The starting design is a 64-residue helical minibinder that lies with its first helix against a lipoprotein from an unclassified Flavobacterium. All structures and binding outcomes here come from computational prediction, and none has been measured.

Target sequence: MLIIGCHYHRANMVIKNETNRQICYSTLAKNADNKYYEIAAGGKINSHNQDSPIVRGCSDSFKIDINSYSDKLIYIAFYNTEEQQYVFKNIDSMLNTGKLKLMKYSKKELDNMNWVITYSEK

Starting design: SDEEDLLRIVHLMMRNNGGEIDVDYLESVPMSDETSEALIKRLSEDPDVTPDQLEAILKAIKNQ

Folding the sequences together gives this model.
Amino acid sequence: MLIIGCHYHRANMVIKNETNRQICYSTLAKNADNKYYEIAAGGKINSHNQDSPIVRGCSDSFKIDINSYSDKLIYIAFYNTEEQQYVFKNIDSMLNTGKLKLMKYSKKELDNMNWVITYSEK
Amino acid sequence: SDEEDLLRIVHLMMRNNGGEIDVDYLESVPMSDETSEALIKRLSEDPDVTPDQLEAILKAIKNQ
């Protein structure tokens, strides 16, 4: 992992997958119109493994930026691998049909968690 | 892998810049021939990548 380039870094956030299956995730914020948009590149996380999103900016971009988002929250969407190609056109529909699980976090919550988010289905 | 990380970055560009590819960034990223071939293959097979986006990416990679 020597070269992601000058403008992109792994965020200082870790997402752990404690399930027995591969999951996908997206990192989102809301704008003033209550619409979700992607704030970093999400990815796939194998069973019992972890990943960090890739941000444009610096590794601490989330800590710096979170209070500038309209509701001061970061959202993590979790979904199955087969849904990955549909997510950004269909977030609300996928929420309504249970195909996407959406978690939300304030800076204070993330600081208390040391910026480690654990996904489980128990 | 470097290929997977670059693909994640390219998909973010497509979603955040109104679909415009950051060519200067892609020209600056050192890639082995193996990595660039794999990236090109996966992007050419992606139905969400437009021909104009693919052409811009190909040009940036070849201008390294």

Along that helix, binder D5, R8 and R15 form salt bridges with target R10, D51 and E38, respectively. Binder I9 and M13 lean on target Y8, while binder L12 covers target E38, A40 and A41. Each step modifies the incumbent, the best design so far.

## Step 1

The substitutions are R to Q at position 8 and R to I at position 15. Besides its salt bridge, binder R8 hydrogen-bonds to target Y25 and the backbone of A41, G42 and S52. Binder R15 pairs with target E38 and rests on F88.

The predicted verdict is detrimental. No reliable pose emerges, plausibly because neither neutral replacement can form a salt bridge.

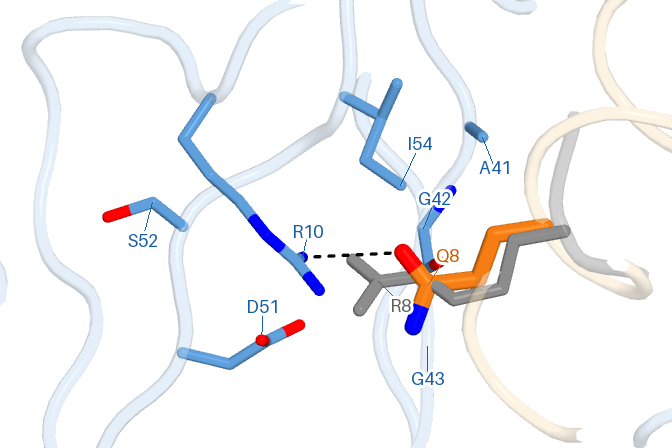
R to Q at position 8 near target D51 and S52, with the old side chain gray, the new orange and target residues blue. Only one of the repeated predictions is pictured each time, with dashes for its possible hydrogen bonds; a bond that most other predictions lack is treated as absent in the text.

## Step 2

Next come L to A at position 12, which covers target A40 and A41, and R to M at position 15, the partner of target E38.

My guess is that these greatly weaken binding. The placement becomes uncertain. Alanine probably leaves a gap, while methionine offers length without charge.

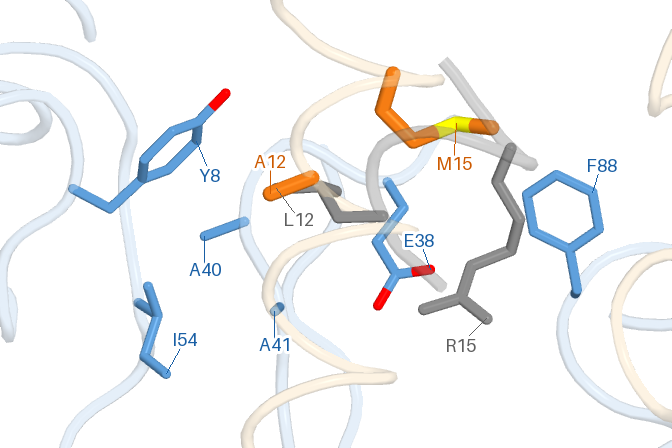
L to A at position 12 and R to M at position 15, near target E38, A40 and F88.

## Step 3

This step combines D to E at position 5 with L to P at position 12. The aspartate pairs with target R10, and the leucine covers A40 and A41.

Binding is expected to fall sharply relative to the incumbent, with no dependable pose. Glutamate preserves the charge, so helix-breaking proline is the likelier culprit.

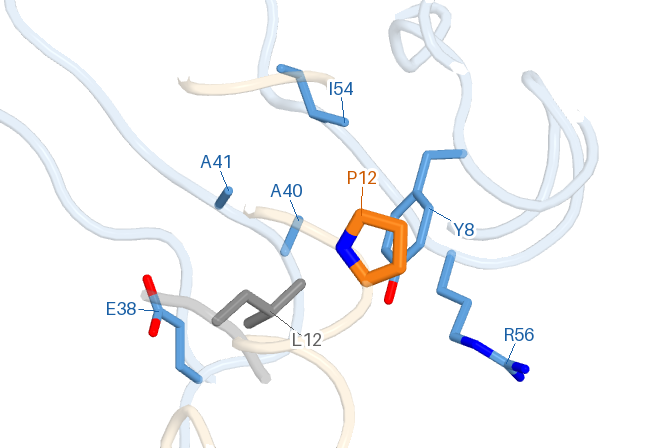
L to P at position 12, overlaid on the earlier pose near target A40 and A41.

## Step 4

The substitutions are R to Y at position 15 and N to K at position 16. Both old residues engage target E38, arginine through its charge and asparagine through the target backbone.

The variant likely ranks below the incumbent. Its pose is unresolved, but the neighboring lysine apparently cannot make up for the missing arginine.

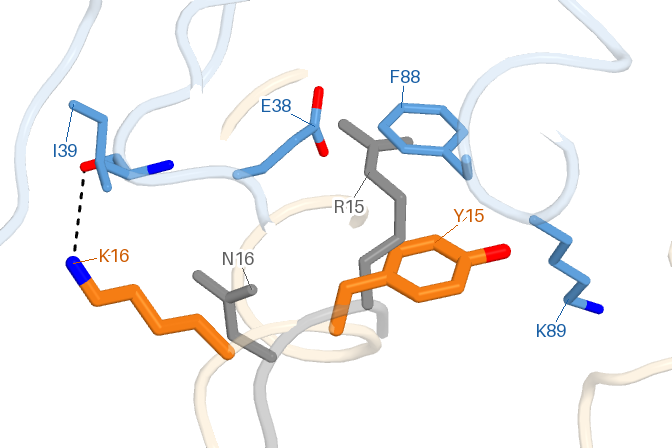
R to Y at position 15 and N to K at position 16, near target E38 and F88.

## Step 5

Here R to E at position 8, the partner of target D51, joins I to L at position 9, which touches target Y8 and I54.

The prediction is strongly unfavorable and gives no trustworthy pose. Glutamate would face a like-charged aspartate and could not donate arginine's hydrogen bonds.

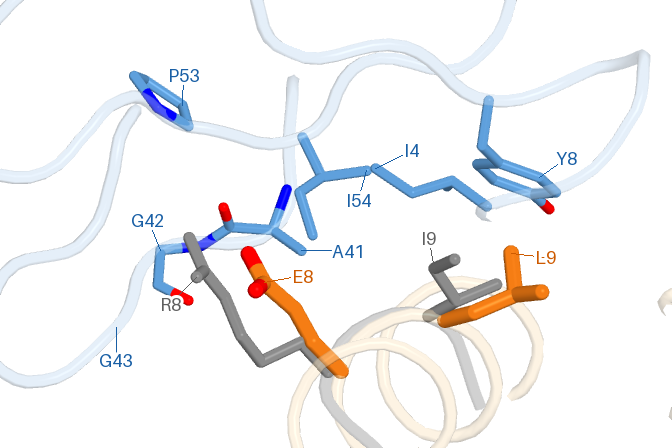
R to E at position 8 and I to L at position 9, overlaid on the earlier pose near target Y8, G42 and I54.

## Step 6

The substitutions are D to K at position 2, R to L at position 8 and Y to L at position 25. Binder D2 grazes target I3, binder R8 holds its polar network, and binder Y25 contacts target I4 and Y8.

I expect much weaker binding. No clear pose remains, perhaps because the leucines cannot supply either old side chain's hydrogen bonds.

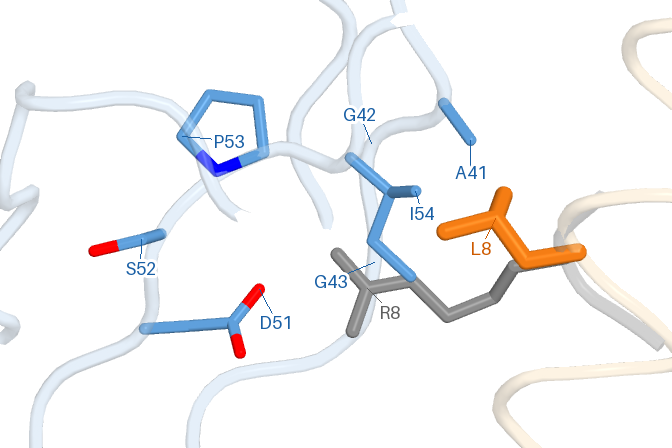
R to L at position 8, overlaid on the earlier pose near target D51 and S52.

## Step 7

This step pairs D to V at position 5 with R to Y at position 8. The old residues form salt bridges with target R10 and D51.

Predicted binding drops far below the incumbent's, and the docking is uncertain. Removing both charge pairs is a plausible cause.

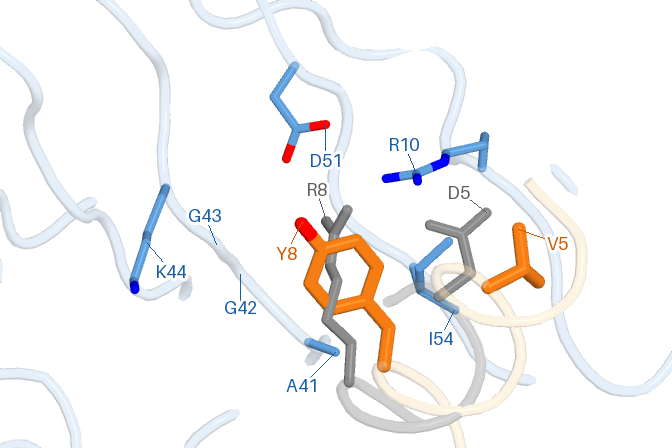
D to V at position 5 and R to Y at position 8, near target R10 and D51.

## Step 8

The substitutions are H to R at position 11, which has no stable contact, and L to F at position 12, over target E38, A40 and A41.

The variant likely ranks above the incumbent and replaces it. Binder F12 also reaches target I39, and binder N16 switches from E38's backbone to its side chain. The larger ring may fill this patch better, though R11, still without a steady partner, could contribute.

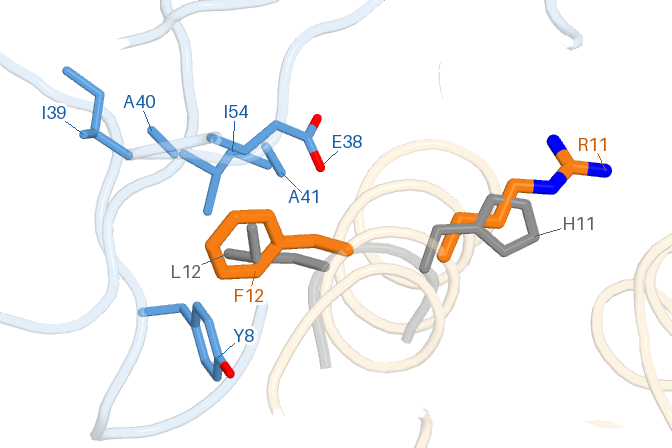
L to F at position 12 and H to R at position 11, near target E38, I39, A40 and A41.

## Step 9

Next are V to I at position 10, N to Q at position 16 and S to D at position 44. Only the asparagine has a steady partner, hydrogen-bonding to target E38.

The computed verdict is beneficial, and all three carry forward. Binder Q16 merely brushes target E38 and the others make no lasting contact, leaving the gain unexplained.

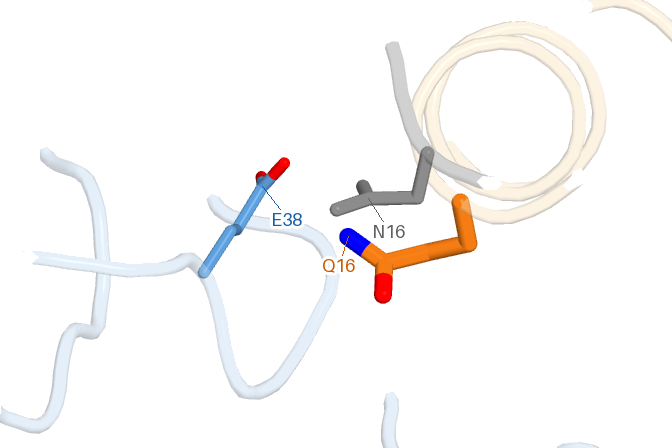
N to Q at position 16, beside target E38.

## Step 10

The substitutions are R to L at position 8 and R to K at position 15, the partners of target D51 and E38.

My guess is that binding weakens greatly. The model settles on no pose. Since lysine keeps its charge, the lost hydrogen bonds and salt bridge at position 8 are the stronger suspects.

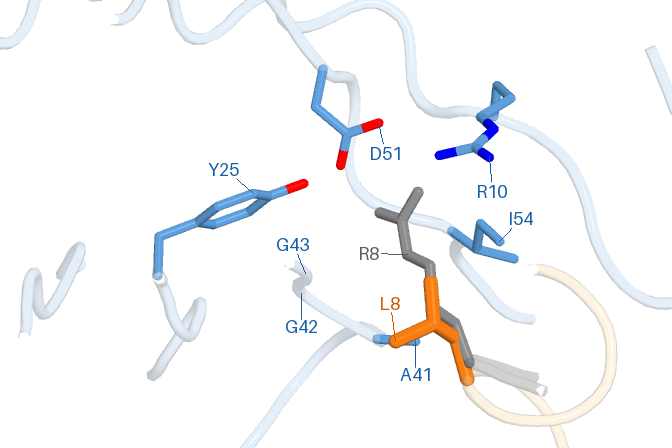
R to L at position 8, near target Y25, G42 and D51.

## Step 11

This step tries F to V at position 12 and R to Q at position 15. The ring spans target Y8 and E38 through A41, and the arginine contacts E38 and F88.

Binding is expected to decrease steeply, with no credible pose. Less bulk and a missing charge probably both hurt.

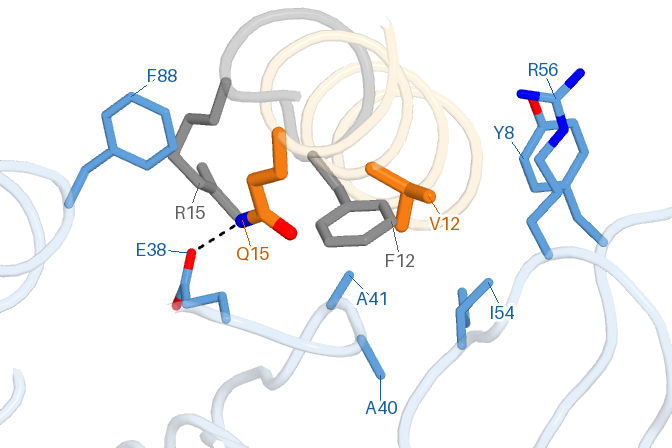
F to V at position 12 and R to Q at position 15, near target E38, A40 and F88.

## Step 12

The substitutions are M to W at position 13, G to V at position 19 and D to N at position 24. Only the methionine steadily touches the target, at Y8.

The variant likely ranks far below the incumbent. Binder W13 packs against and hydrogen-bonds to target Y8, but binder F12 loses that contact. The bulky tryptophan may disturb the local fit.

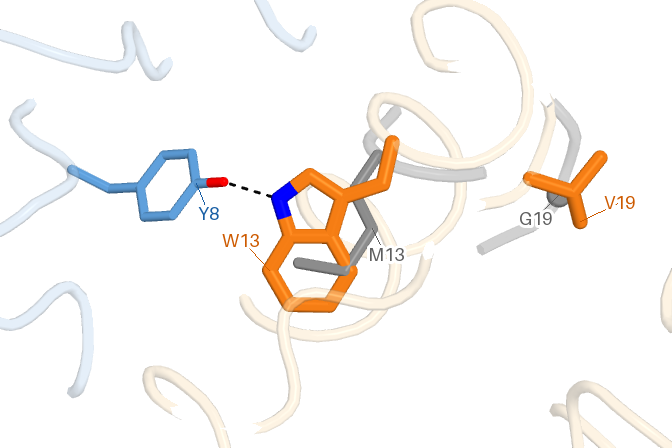
M to W at position 13 and G to V at position 19, with target Y8.

## Step 13

Here D to F at position 22 accompanies D to K at position 48. Binder D22 pairs with target R56, while binder D48 skims target Q85 and K89.

The predicted effect is severely detrimental. Neither replacement finds a partner. The lost salt bridge may matter, as may putting a positive charge near target K89.

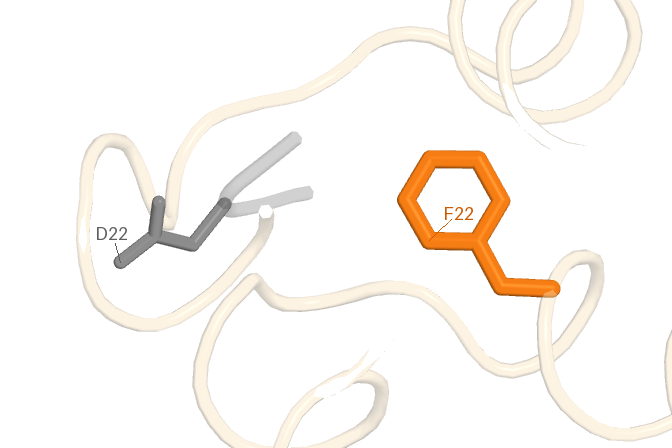
D to F at position 22, with the old binder overlaid on the new pose.

## Step 14

The substitutions are G to V at position 19 and P to G at position 30, both loop sites without steady target contacts.

I expect stronger binding, and this becomes the incumbent. Neither new residue engages the target, but the pose shifts. Binder L6, E20 and I40 gain contacts with target I4, Q85 and Y8, respectively, while binder Y25 leaves Y8. Altered loop geometry may be responsible. Valine 19 also appeared in step 12, so it guarantees nothing alone.

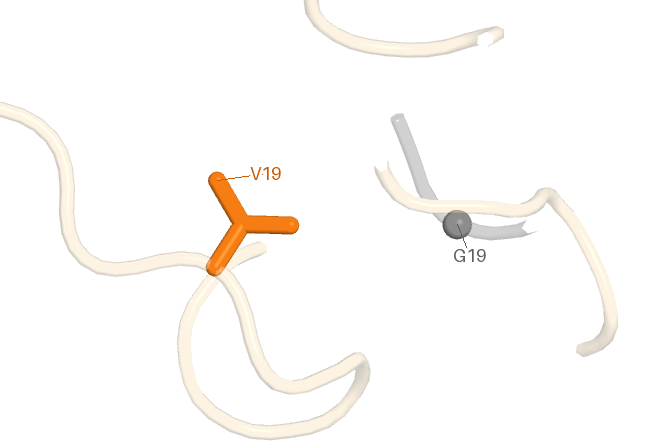
G to V at position 19, with the old binder overlaid on the new pose.

## Step 15

This step joins L to V at position 6, which touches target I4, with M to W at position 13, which touches target Y8.

Modelled binding falls far below the incumbent's. Both contacts vanish, although binder E20 gains a salt bridge with target K89. Valine may be too short, and tryptophan again seems a poor fit.

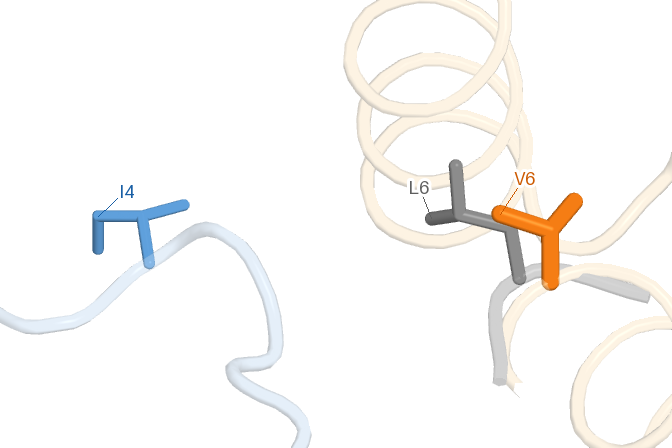
L to V at position 6, beside target I4.

## Step 16

The substitutions are R to Y at position 8, still paired with target D51, and V to I at position 23, which grazes target Q84.

The variant likely ranks well below the incumbent. In a shifted pose, the new tyrosine lies on target G42 through K44 and hydrogen-bonds to Q84, while the isoleucine has no partner. These contacts apparently cannot replace arginine's network.

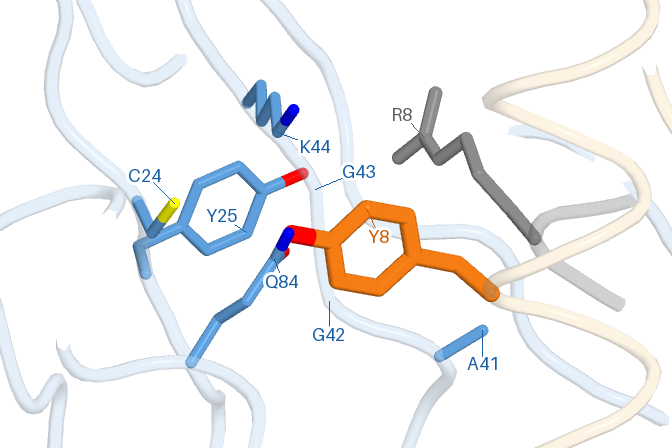
R to Y at position 8, near target G42, G43, K44 and Q84.

## Step 17

Next are R to H at position 11 and D to E at position 44. Binder R11 now brushes target Q84 and Q85, and binder D44 pairs with target R56.

The predicted verdict is strongly detrimental. The pose moves and both positions disengage. Glutamate retains the charge, so side-chain length may matter here, though the histidine could equally be responsible.

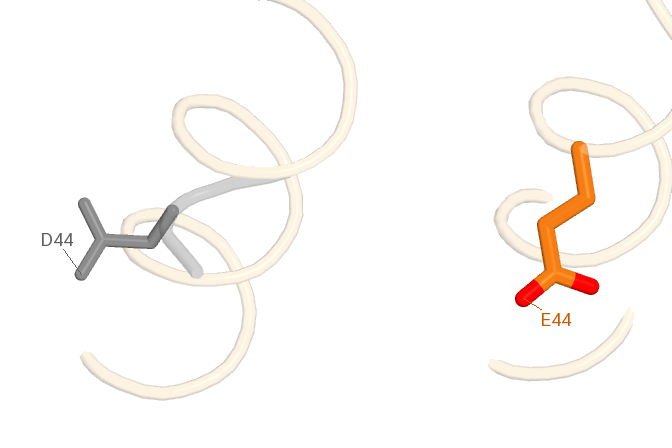
D to E at position 44, with the old binder overlaid on the new pose.

## Step 18

The substitutions are I to F at position 40, which rests on target Y8, and D to G at position 44, the partner of target R56.

My guess is that binding becomes much weaker. The binder shifts and both contacts disappear. Glycine removes the charge and may loosen the third helix, while phenylalanine may fit poorly.

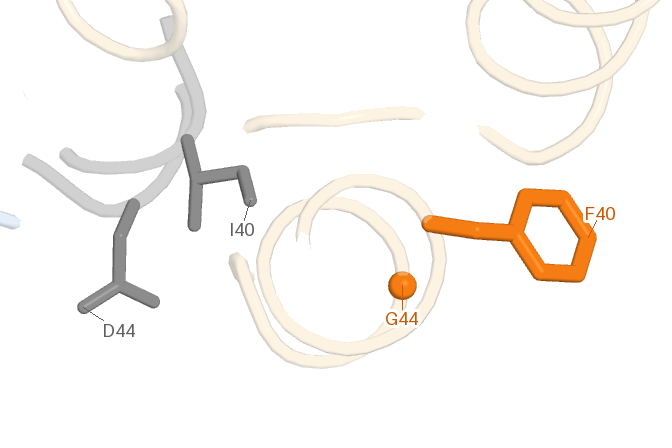
D to G at position 44 and I to F at position 40, with the old binder overlaid on the new pose.

## Step 19

This step combines L to K at position 7 with E to L at position 55. Neither old residue has a steady target contact.

Binding is expected to increase, and both carry forward. The new residues also lack partners, so the effect is presumably indirect. Binder R11, Q16 and I21 gain hydrogen bonds to target Q84, E38 and Q85, respectively, while binder L6 and I40 lose their contacts.

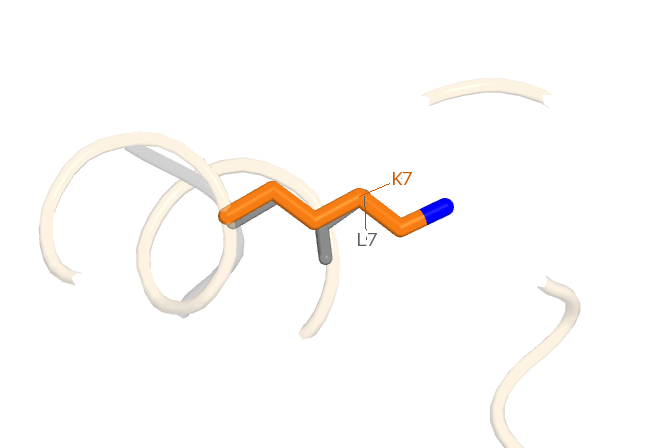
L to K at position 7, with no target residue close enough to draw.

## What the predictions favor

The best design carries the substitutions from steps 8, 9, 14 and 19. It is predicted to bind far better than the start, with a confidently modelled interface.

Final design: SDEEDLKRIIRFMMRQNGVEIDVDYLESVGMSDETSEALIKRLDEDPDVTPDQLLAILKAIKNQ

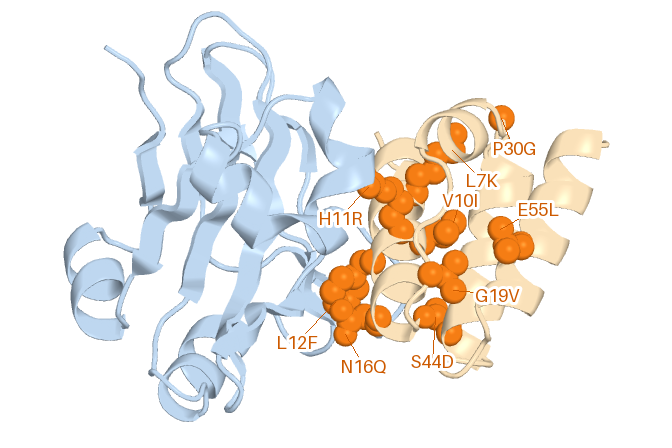
The final complex, with the target pale blue, the binder pale orange and changed side chains as orange spheres.

The predictions favor a first helix with arginine at position 8, for target D51 and the nearby backbone, and at position 15, for target E38 and F88. Every variant replacing either fares worse, although none isolates the substitution. Between them, phenylalanine at position 12 suits the patch from target E38 to A41. Binder D5 supplies an acid for target R10, and binder I9 and M13 offer medium-sized hydrophobic groups to target Y8.

At the edges, the model favors arginine at position 11, reaching target Q84, and aspartate at position 44, which ends up against target G5 and C6. The backbone of binder I21 and V23 hydrogen-bonds to target Q85.

The predictions argue against small residues or proline at position 12, tryptophan at position 13, and giving up the first helix's charge pairs. Sites without direct contacts also deserve attention, since changing them can reseat the binder.